Biochemist: This site on the KTSC domain-containing protein from the Rhizobium/Agrobacterium group mixes greasy leucine and methionine side chains with arginine and lysine. How does an antibody Fv cover such nonpolar surface while accommodating the positive charges beside it?

The target sequence is: MPDYLQCREAGEAGWELMRIHLRSKLIDSIEYDEMSFRMTVFMSNGQVREFCEVPVVVIADLCDASSPGNYYMRAIRNRYPAP

The starting Fv is: VH: EVQLVQSGAEVKKPGSSVKVSCKASGGSFGSPLISWVRQAPGQGLEWMGGINIIYGIANYAQKFQGRVTITADESTSTAYMELSSLRSEDTAVYYCAREADLDGYYDIWGQGTLVTVSS VL: NFMLTQPHSVSESPGKTVTISCTRSSGSIDDEYVYWYQQRPGSAPTTVIYRNDERPSGVPDRFSGSIDSSSNSASLTISGLKTEDEADYYCQSFDFFSDYEVFGGGTKLTVL

Modelled complex:
């Protein structure tokens, strides 16, 4: 089961705006809006990066990656447009 | 099979600009990510920046920020690197390279373009 | 930002084994994959190792890569050295937060 599904929390607006914490020294957490396909990445150094047109499979793969930082650099970086 | 063919050698004066082209043979790069790497005579490889040719998203090494512009024309399957305010230290061979989509390494390199900056 | 430090040169006899080191100056070598490139004189580089220890098609299995977390380094090992292995070798990795690619300074391998 992807960590994405296990990390979902109930809340007023939180069902469609999921905050997912990763096991990574480089990425603290992500937020993903399943309705708009938008992903926000919160880096451990405080940087915030936003991406559009991100398929849910990318979220699942990022959450399942043994190295989320490597997955980000290979599969997300420069691959999706910014808002 | 894709080959990357770069424009020819150039001799430039300090303070001018150079624009190097990198064209994919056969009409397509086959992967969206193209990078530019230079090598001064007798020196190592230095990453300058890269571009996603589909979205036009470019990123640059901090050393070159403000002096380098990387662009692409998908209709002609050509990427470009323009370096401005040239100095003698910019004398180098400039390579373009395609990043392999699944594996993340540079699987195809251009032949290199020698840019000489001299008065 | 970090640097990748390689020895300037190494040499070894044909048939022997050589190891080229690549040490990361700050942050962890485990943060991002390491890649290795071979460059013969007058030619563009080619990849011999990707994602730490994998070989592109056509690269002989006598080329291997490894990571040593305790020394914060990567290594390229070439066994059964041949004269055609004489080249410059570069390691490369990524600086995650700056989004930069970082090359090592290069190592000249001489086969004597």
């Amino acid at each position: 089961m992807p960590d994405y599904l296990q990390c979902r929390e109930a809340g007023e607006a939180g069902w469609e705006l999921m905050r997912i914490h990763l096991r990574s020294k480089l990425i603290d957490s992500i937020e993903y809006d399943e309705m708009s396909f938008r992903m926000t990445v919160f880096m451990s150094n405080g940087q915030v990066r936003e991406f559009c047109e991100v398929p849910v499979v990318v979220i699942a793969d990022l959450c399942d990656a043994s190295s989320p930082g490597n997955y980000y650099m290979r599969a997300i970086r420069n691959r999706y447009p910014a808002p | 099979e894709v080959q990357l063919v770069q424009s020819g050698a150039e001799v430039k004066k300090p303070g001018s600009s150079v624009k190097v082209s990198c064209k994919a043979s056969g009409g397509s790069f086959g992967s969206p990510l193209i990078s530019w790497v230079r090598q001064a005579p007798g020196q190592g490889l230095e990453w300058m920046g890269g571009i996603n040719i589909i979205y036009g998203i470019a990123n640059y090494a901090q050393k070159f920020q403000g002096r380098v512009t990387i662009t692409a024309d998908e209709s002609t399957s050509t990427a470009y690197m323009e370096l401005s305010s040239l100095r003698s230290e910019d004398t180098a061979v400039y390579y373009c390279a395609r990043e392999a989509d699944l594996d993340g390494y540079y699987d195809i390199w251009g032949q290199g373009t020698l840019v000489t900056v001299s008065s | 930002n970090f640097m990748l430090t390689q020895p300037h040169s190494v040499s070894e006899s044909p048939g022997k084994t050589v190891t080229i080191s690549c040490t990361r100056s700050s942050g962890s070598i485990d943060d991002e994959y390491v890649y290795w490139y071979q460059q013969r004189p007058g030619s563009a580089p080619t990849t011999v190792i990707y994602r730490n220890d994998e070989r592109p098609s056509g690269v002989p299995d006598r080329f291997s890569g490894s990571i040593d977390s305790s020394s914060n380094s990567a290594s390229l090992t070439i066994s059964g050295l041949k004269t055609e292995d004489e080249a410059d070798y570069y390691c490369q990795s990524f600086d995650f937060f700056s989004d930069y690619e970082v090359f090592g300074g290069g190592t000249k391998l001489t086969v004597l």

Structural biologist: We can compare mutants, each against the parent, meaning the best design up to that point. All the structures and outcomes are computed predictions, with no experiment behind them. H: and L: mark the binder's heavy and light chains, and target residues have no prefix. Numbering runs sequentially along each chain and follows no antibody scheme.

Biochemist: In CDR-H2, H:Y55 rests against P81 in a target loop. Is H:Y55D an upgrade?

Structural biologist: No, it is predicted to be a severe downgrade. No reliable binding pose emerges, so I can't describe new contacts. Aspartate probably cannot replace the broad face that tyrosine offers to proline.

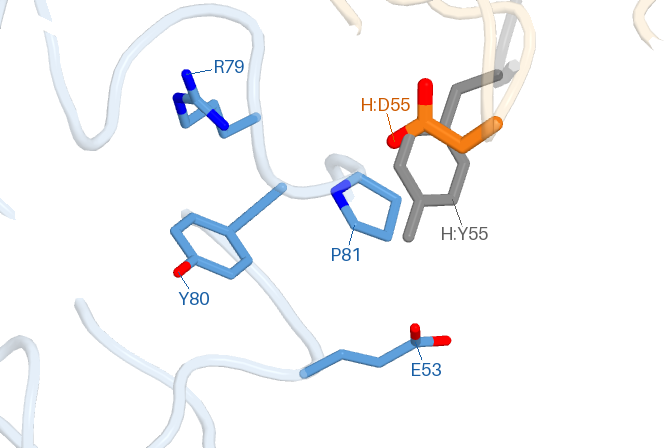
H:Y55D is shown near E53, R79, Y80 and P81, with the old side chain gray, the new one orange and target residues blue. The close-ups each come from a single predicted structure, whose polar contacts are dashed; a bond that most other predictions lack is treated as absent in the text.

Biochemist: L:E32 in CDR-L1 only grazes L26, G69, N70 and M73. Is L:E32N harmful or helpful to the complex?

Structural biologist: Neither; the prediction is roughly neutral, and the parent stays. Asparagine brushes N70 and M73, while L:D99 loses a backbone hydrogen bond to R77. Exchanging one loosely engaged polar group for another seems to achieve little.

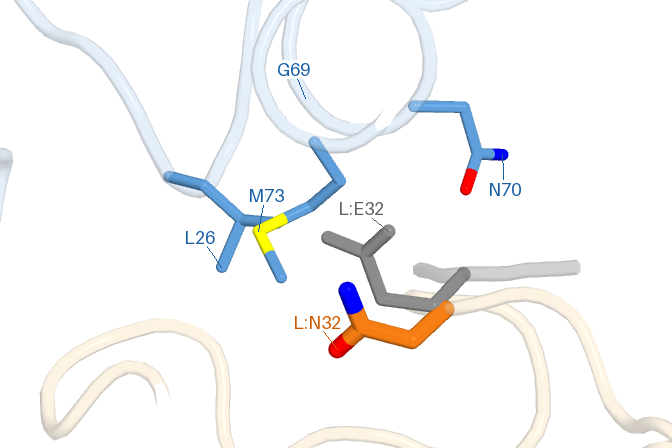
L:E32N is shown with L26, G69, N70 and M73.

Biochemist: L:F96 in CDR-L3 nestles among L26, I27, M43, G69, Y72 and M73. If we make L:F96L, do we lose affinity?

Structural biologist: Yes, predicted affinity falls. Leucine gains a backbone hydrogen bond to R49 but no longer packs against I27 or G69. Although still hydrophobic, it probably fills this space less completely than the ring.

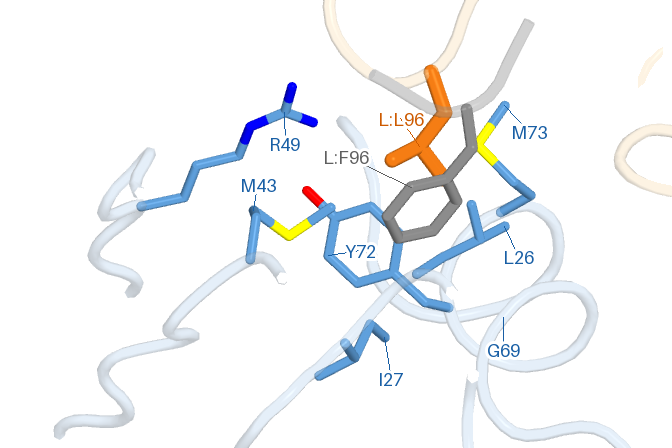
L:F96L appears among L26, I27, M43, R49, G69, Y72 and M73.

Biochemist: H:E99 in CDR-H3 skims R79, while L:Y33 in CDR-L1 lies against N70 and makes a backbone hydrogen bond with it. Briefly, how does H:E99G + L:Y33Q change binding?

Structural biologist: It erodes predicted binding. Glutamine keeps the N70 interactions, but glycine makes no lasting contact. H:L33 also loses its packing on R79, and L:D99 its backbone hydrogen bond to R77. The loops may shift, though I can't assign the loss to either replacement.

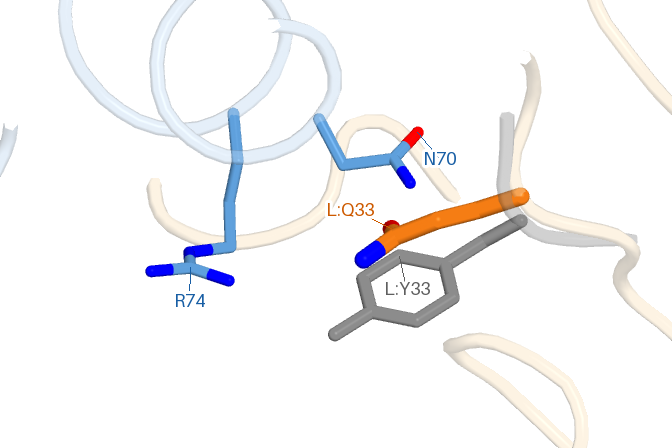
L:Y33Q is drawn beside N70 and R74.

Biochemist: L:F97 in CDR-L3 presses on L26, M43 and N45, with backbone hydrogen bonds to the strand residues Q47 and R49. Does the Fv bind better with L:F97D?

Structural biologist: No, it is expected to bind far worse, and the complex cannot be modelled with confidence. A likely reason is the cost of stripping water from a carboxylate to place it against leucine and methionine.

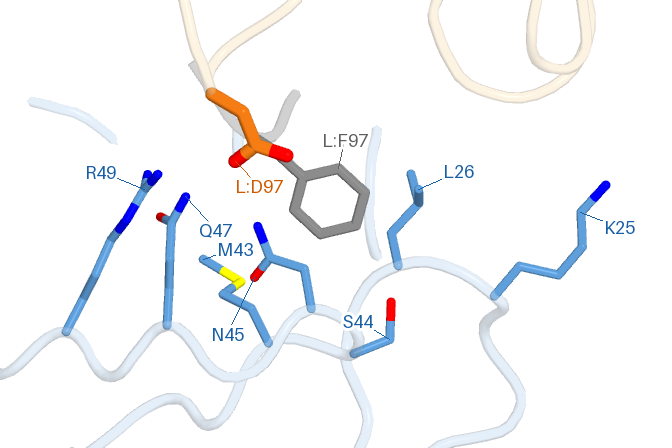
L:F97D is overlaid on the parent's pose near L26, M43, N45, Q47 and R49.

Biochemist: L:Y100, also in CDR-L3, has no persistent contact with the target. Is L:Y100E an upgrade?

Structural biologist: Yes, a predicted upgrade, and this mutant becomes the parent. Glutamate only just reaches R77. Elsewhere, H:N59 gains a hydrogen bond to N78, and L:F96 a backbone hydrogen bond to R49. Attraction to the arginine may help, since opposite charges interact without close contact.

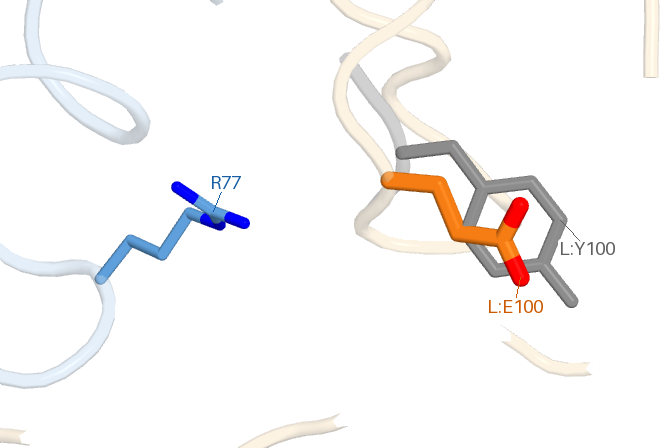
L:Y100E is shown with R77.

Biochemist: Back to L:Y33, with its packing and backbone hydrogen bond at N70. Does L:Y33K harm or help the complex?

Structural biologist: It harms it, according to the prediction. Lysine still lies against N70, but the hydrogen bond disappears. A flexible chain may position the backbone less well than a ring, and positive charge may be unwelcome on this basic surface.

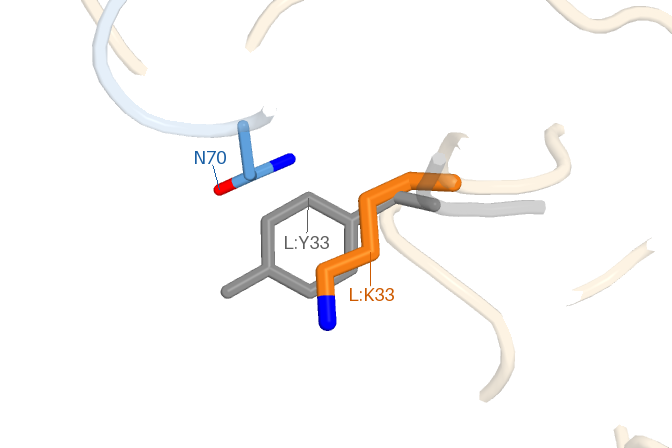
L:Y33K is shown next to N70.

Biochemist: H:L102 in CDR-H3 makes glancing contact with R74 on the target's helix. Does H:L102E cost us affinity?

Structural biologist: No, computed affinity stays about level, and the parent is unchanged. Glutamate remains at the fringe of R74, while H:D101 gains a backbone hydrogen bond to R79. An acid near an arginine does not guarantee a salt bridge.

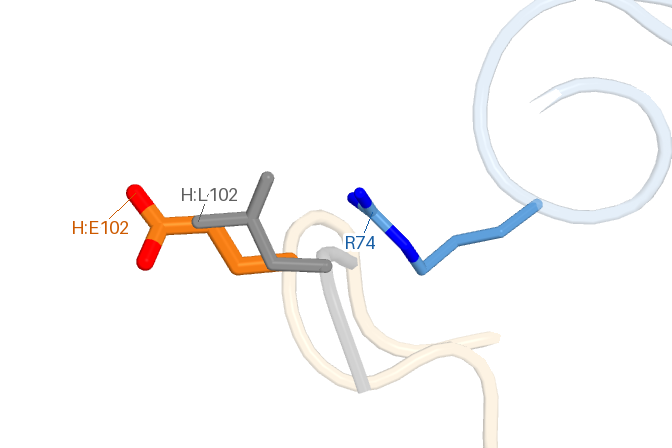
H:L102E is drawn with R74.

Biochemist: H:A58 in CDR-H2 has no stable target contact, and H:L102 still skirts R74. What does H:A58T + H:L102Q do to binding?

Structural biologist: It boosts predicted binding, so both replacements enter the parent. Threonine makes no steady contact, and glutamine only grazes R74. H:I57 now packs against N78 and L:F94 against R77, while H:N59 loses its bond to N78. The benefit may be indirect, and neither replacement can take sole credit.

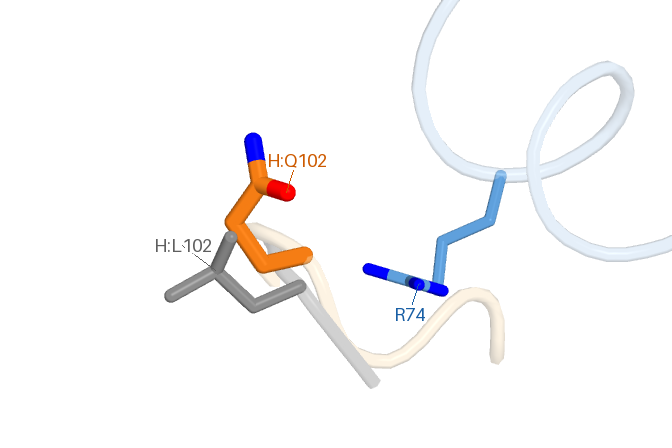
H:L102Q appears beside R74.

Biochemist: Take the rings of L:Y33, against N70, and L:F96, in the hydrophobic patch around L26 and M73. Is binding better with L:Y33F + L:F96L?

Structural biologist: No, it is modelled as about the same, so neither is kept. L:F33 preserves the N70 interactions without a hydroxyl. L:L96 again misses I27 and G69, and L:F94 loses its packing on R77. Since L:F96L alone is unfavorable in the starting design, either L:Y33F or the newer parent may compensate; the contacts don't show how.

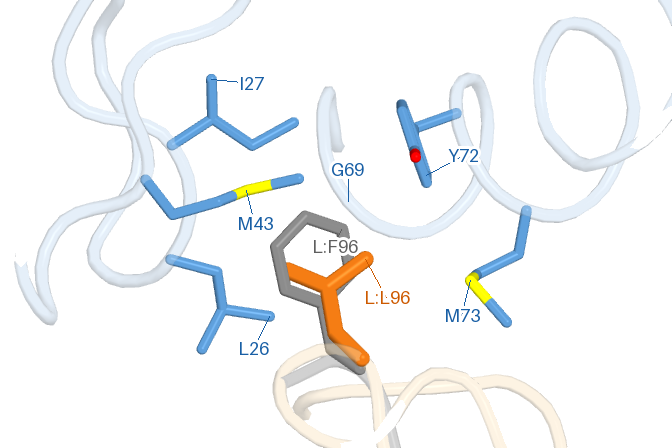
L:F96L is shown amid L26, I27, M43, G69, Y72 and M73.

Biochemist: H:N52 in CDR-H2 hydrogen-bonds to the backbone of N78, and L:F97 covers L26, M43 and N45. Is H:N52L + L:F97D an upgrade?

Structural biologist: No, a large predicted downgrade, with no trustworthy pose to inspect. Leucine's side chain cannot form that hydrogen bond, but L:F97D is so damaging alone that this says little about H:N52L.

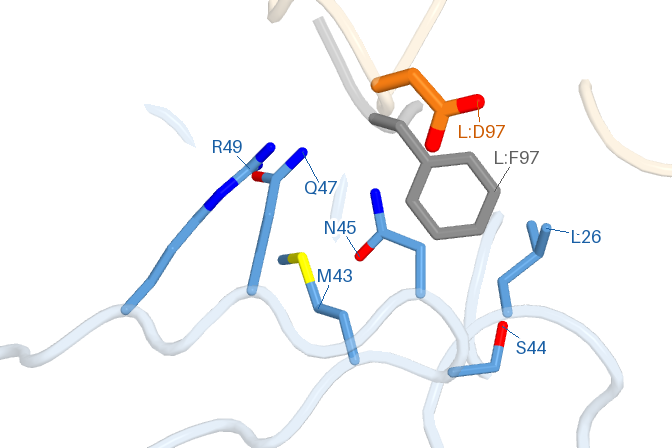
L:F97D is superimposed on the parent's pose beside L26, M43, S44, N45, Q47 and R49.

Biochemist: L:D31 in CDR-L1 forms a salt bridge with K25 and leans on L26, while L:F96 occupies its nonpolar patch. Is L:D31S + L:F96Y harmful or helpful?

Structural biologist: Very harmful, in the model. Serine keeps L26 but loses the salt bridge, and tyrosine gives up packing with I27 and Y72. The missing charge and a hydroxyl in greasy surroundings could both contribute.

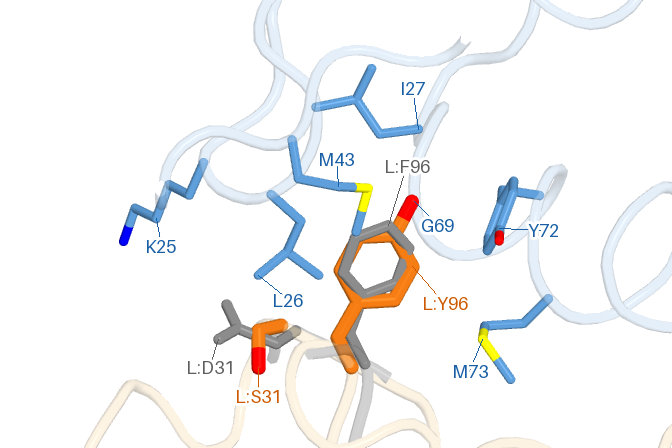
L:D31S + L:F96Y is shown with K25, L26, I27, M43, G69, Y72 and M73.

Biochemist: Suppose we change only L:D31, the partner of K25 and L26. With L:D31T, do we lose affinity?

Structural biologist: Yes, affinity is expected to fall. Threonine retains the L26 contact without the salt bridge, and L:F94 stops packing against R77. That suggests the negative charge is useful here.

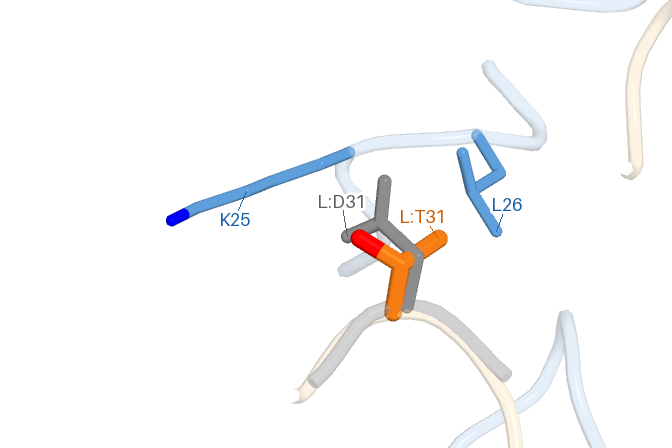
L:D31T is drawn with K25 and L26.

Biochemist: L:E32 still makes only faint contact with L26, G69, N70 and M73. How, in short, does L:E32L change binding?

Structural biologist: It strengthens modelled binding and is carried into the parent. Leucine packs against those same residues, probably extending the hydrophobic contact beside L:F96. Since asparagine brings no gain here, nonpolar shape seems to matter more than simply removing the charge.

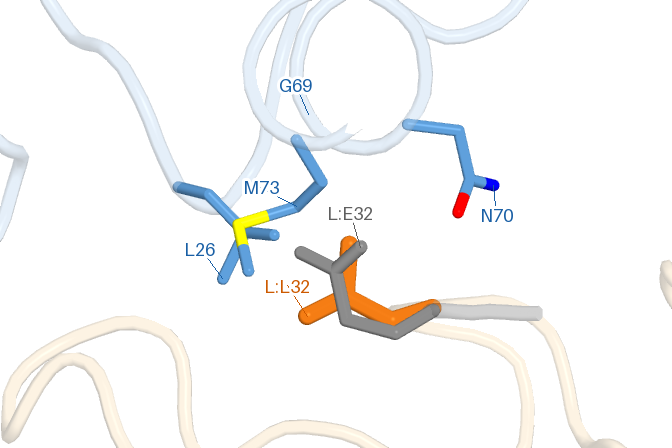
L:E32L appears among L26, G69, N70 and M73.

Biochemist: Now L:L32 sits against that patch, and L:F97 against L26, M43 and N45. Does the Fv bind better with L:L32Y + L:F97Y?

Structural biologist: No, predicted binding is far worse. L:Y32 packs only against L26, whereas L:Y97 keeps the phenylalanine's contacts. L:D31 trades its L26 packing for a backbone hydrogen bond to N70. This suggests a poor fit for L:Y32, though the added hydroxyl on L:Y97 may also carry a cost.

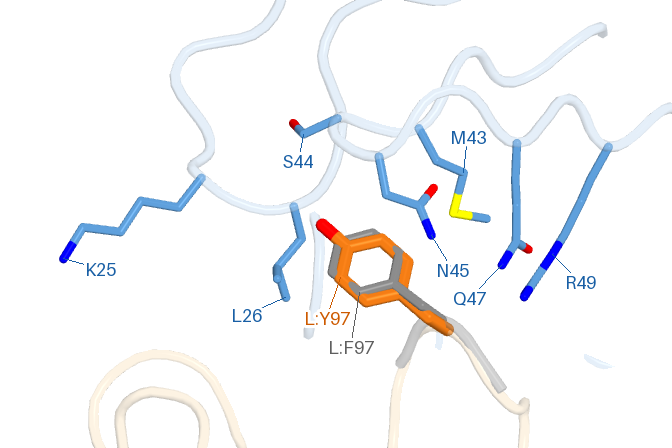
L:F97Y is shown near K25, L26, M43, S44, N45, Q47 and R49.

Biochemist: Which design ranks highest overall?

Structural biologist: The one carrying H:A58T + H:L102Q + L:E32L + L:Y100E. It is predicted to bind far better than the start, with a confidently modelled interface.

Its sequence is: VH: EVQLVQSGAEVKKPGSSVKVSCKASGGSFGSPLISWVRQAPGQGLEWMGGINIIYGITNYAQKFQGRVTITADESTSTAYMELSSLRSEDTAVYYCAREADQDGYYDIWGQGTLVTVSS VL: NFMLTQPHSVSESPGKTVTISCTRSSGSIDDLYVYWYQQRPGSAPTTVIYRNDERPSGVPDRFSGSIDSSSNSASLTISGLKTEDEADYYCQSFDFFSDEEVFGGGTKLTVL

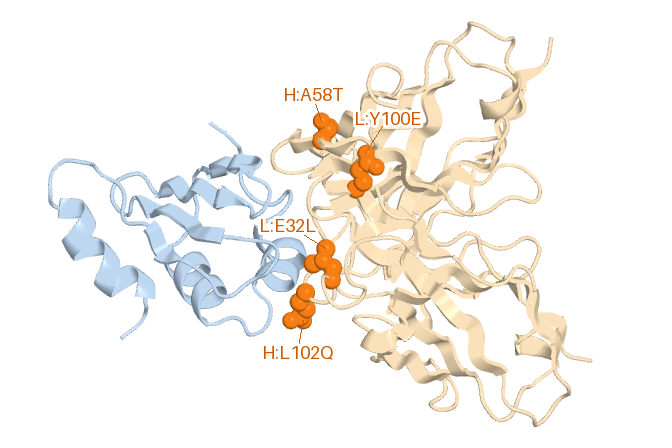
The whole final complex is shown with the target pale blue, the binder pale orange and side chains that differ from the start as orange spheres.

Biochemist: So what does this target want from a binder?

Structural biologist: The predictions favor a nonpolar core over L26, M43 and M73, built from L:F96, L:F97 and L:L32, with backbone hydrogen bonds to Q47 and R49. Beside it, they favor aromatic rings at H:Y55 against P81 and L:Y33 against N70.

Acids suit selected places around that core. In the final model, L:D99 and L:E101 form salt bridges with R77, and H:E99 with R79. L:E100 is favored too, as is L:D31, although its bridge to K25 is absent from that model. H:T58 and H:Q102 are supported only as a pair.

The predictions argue against aspartate in place of H:Y55 or L:F97, lysine in place of L:Y33, and removing the acid at L:D31. Shrinking L:F96 is risky, and so is putting tyrosine into the nonpolar core, though that warning rests only on paired replacements.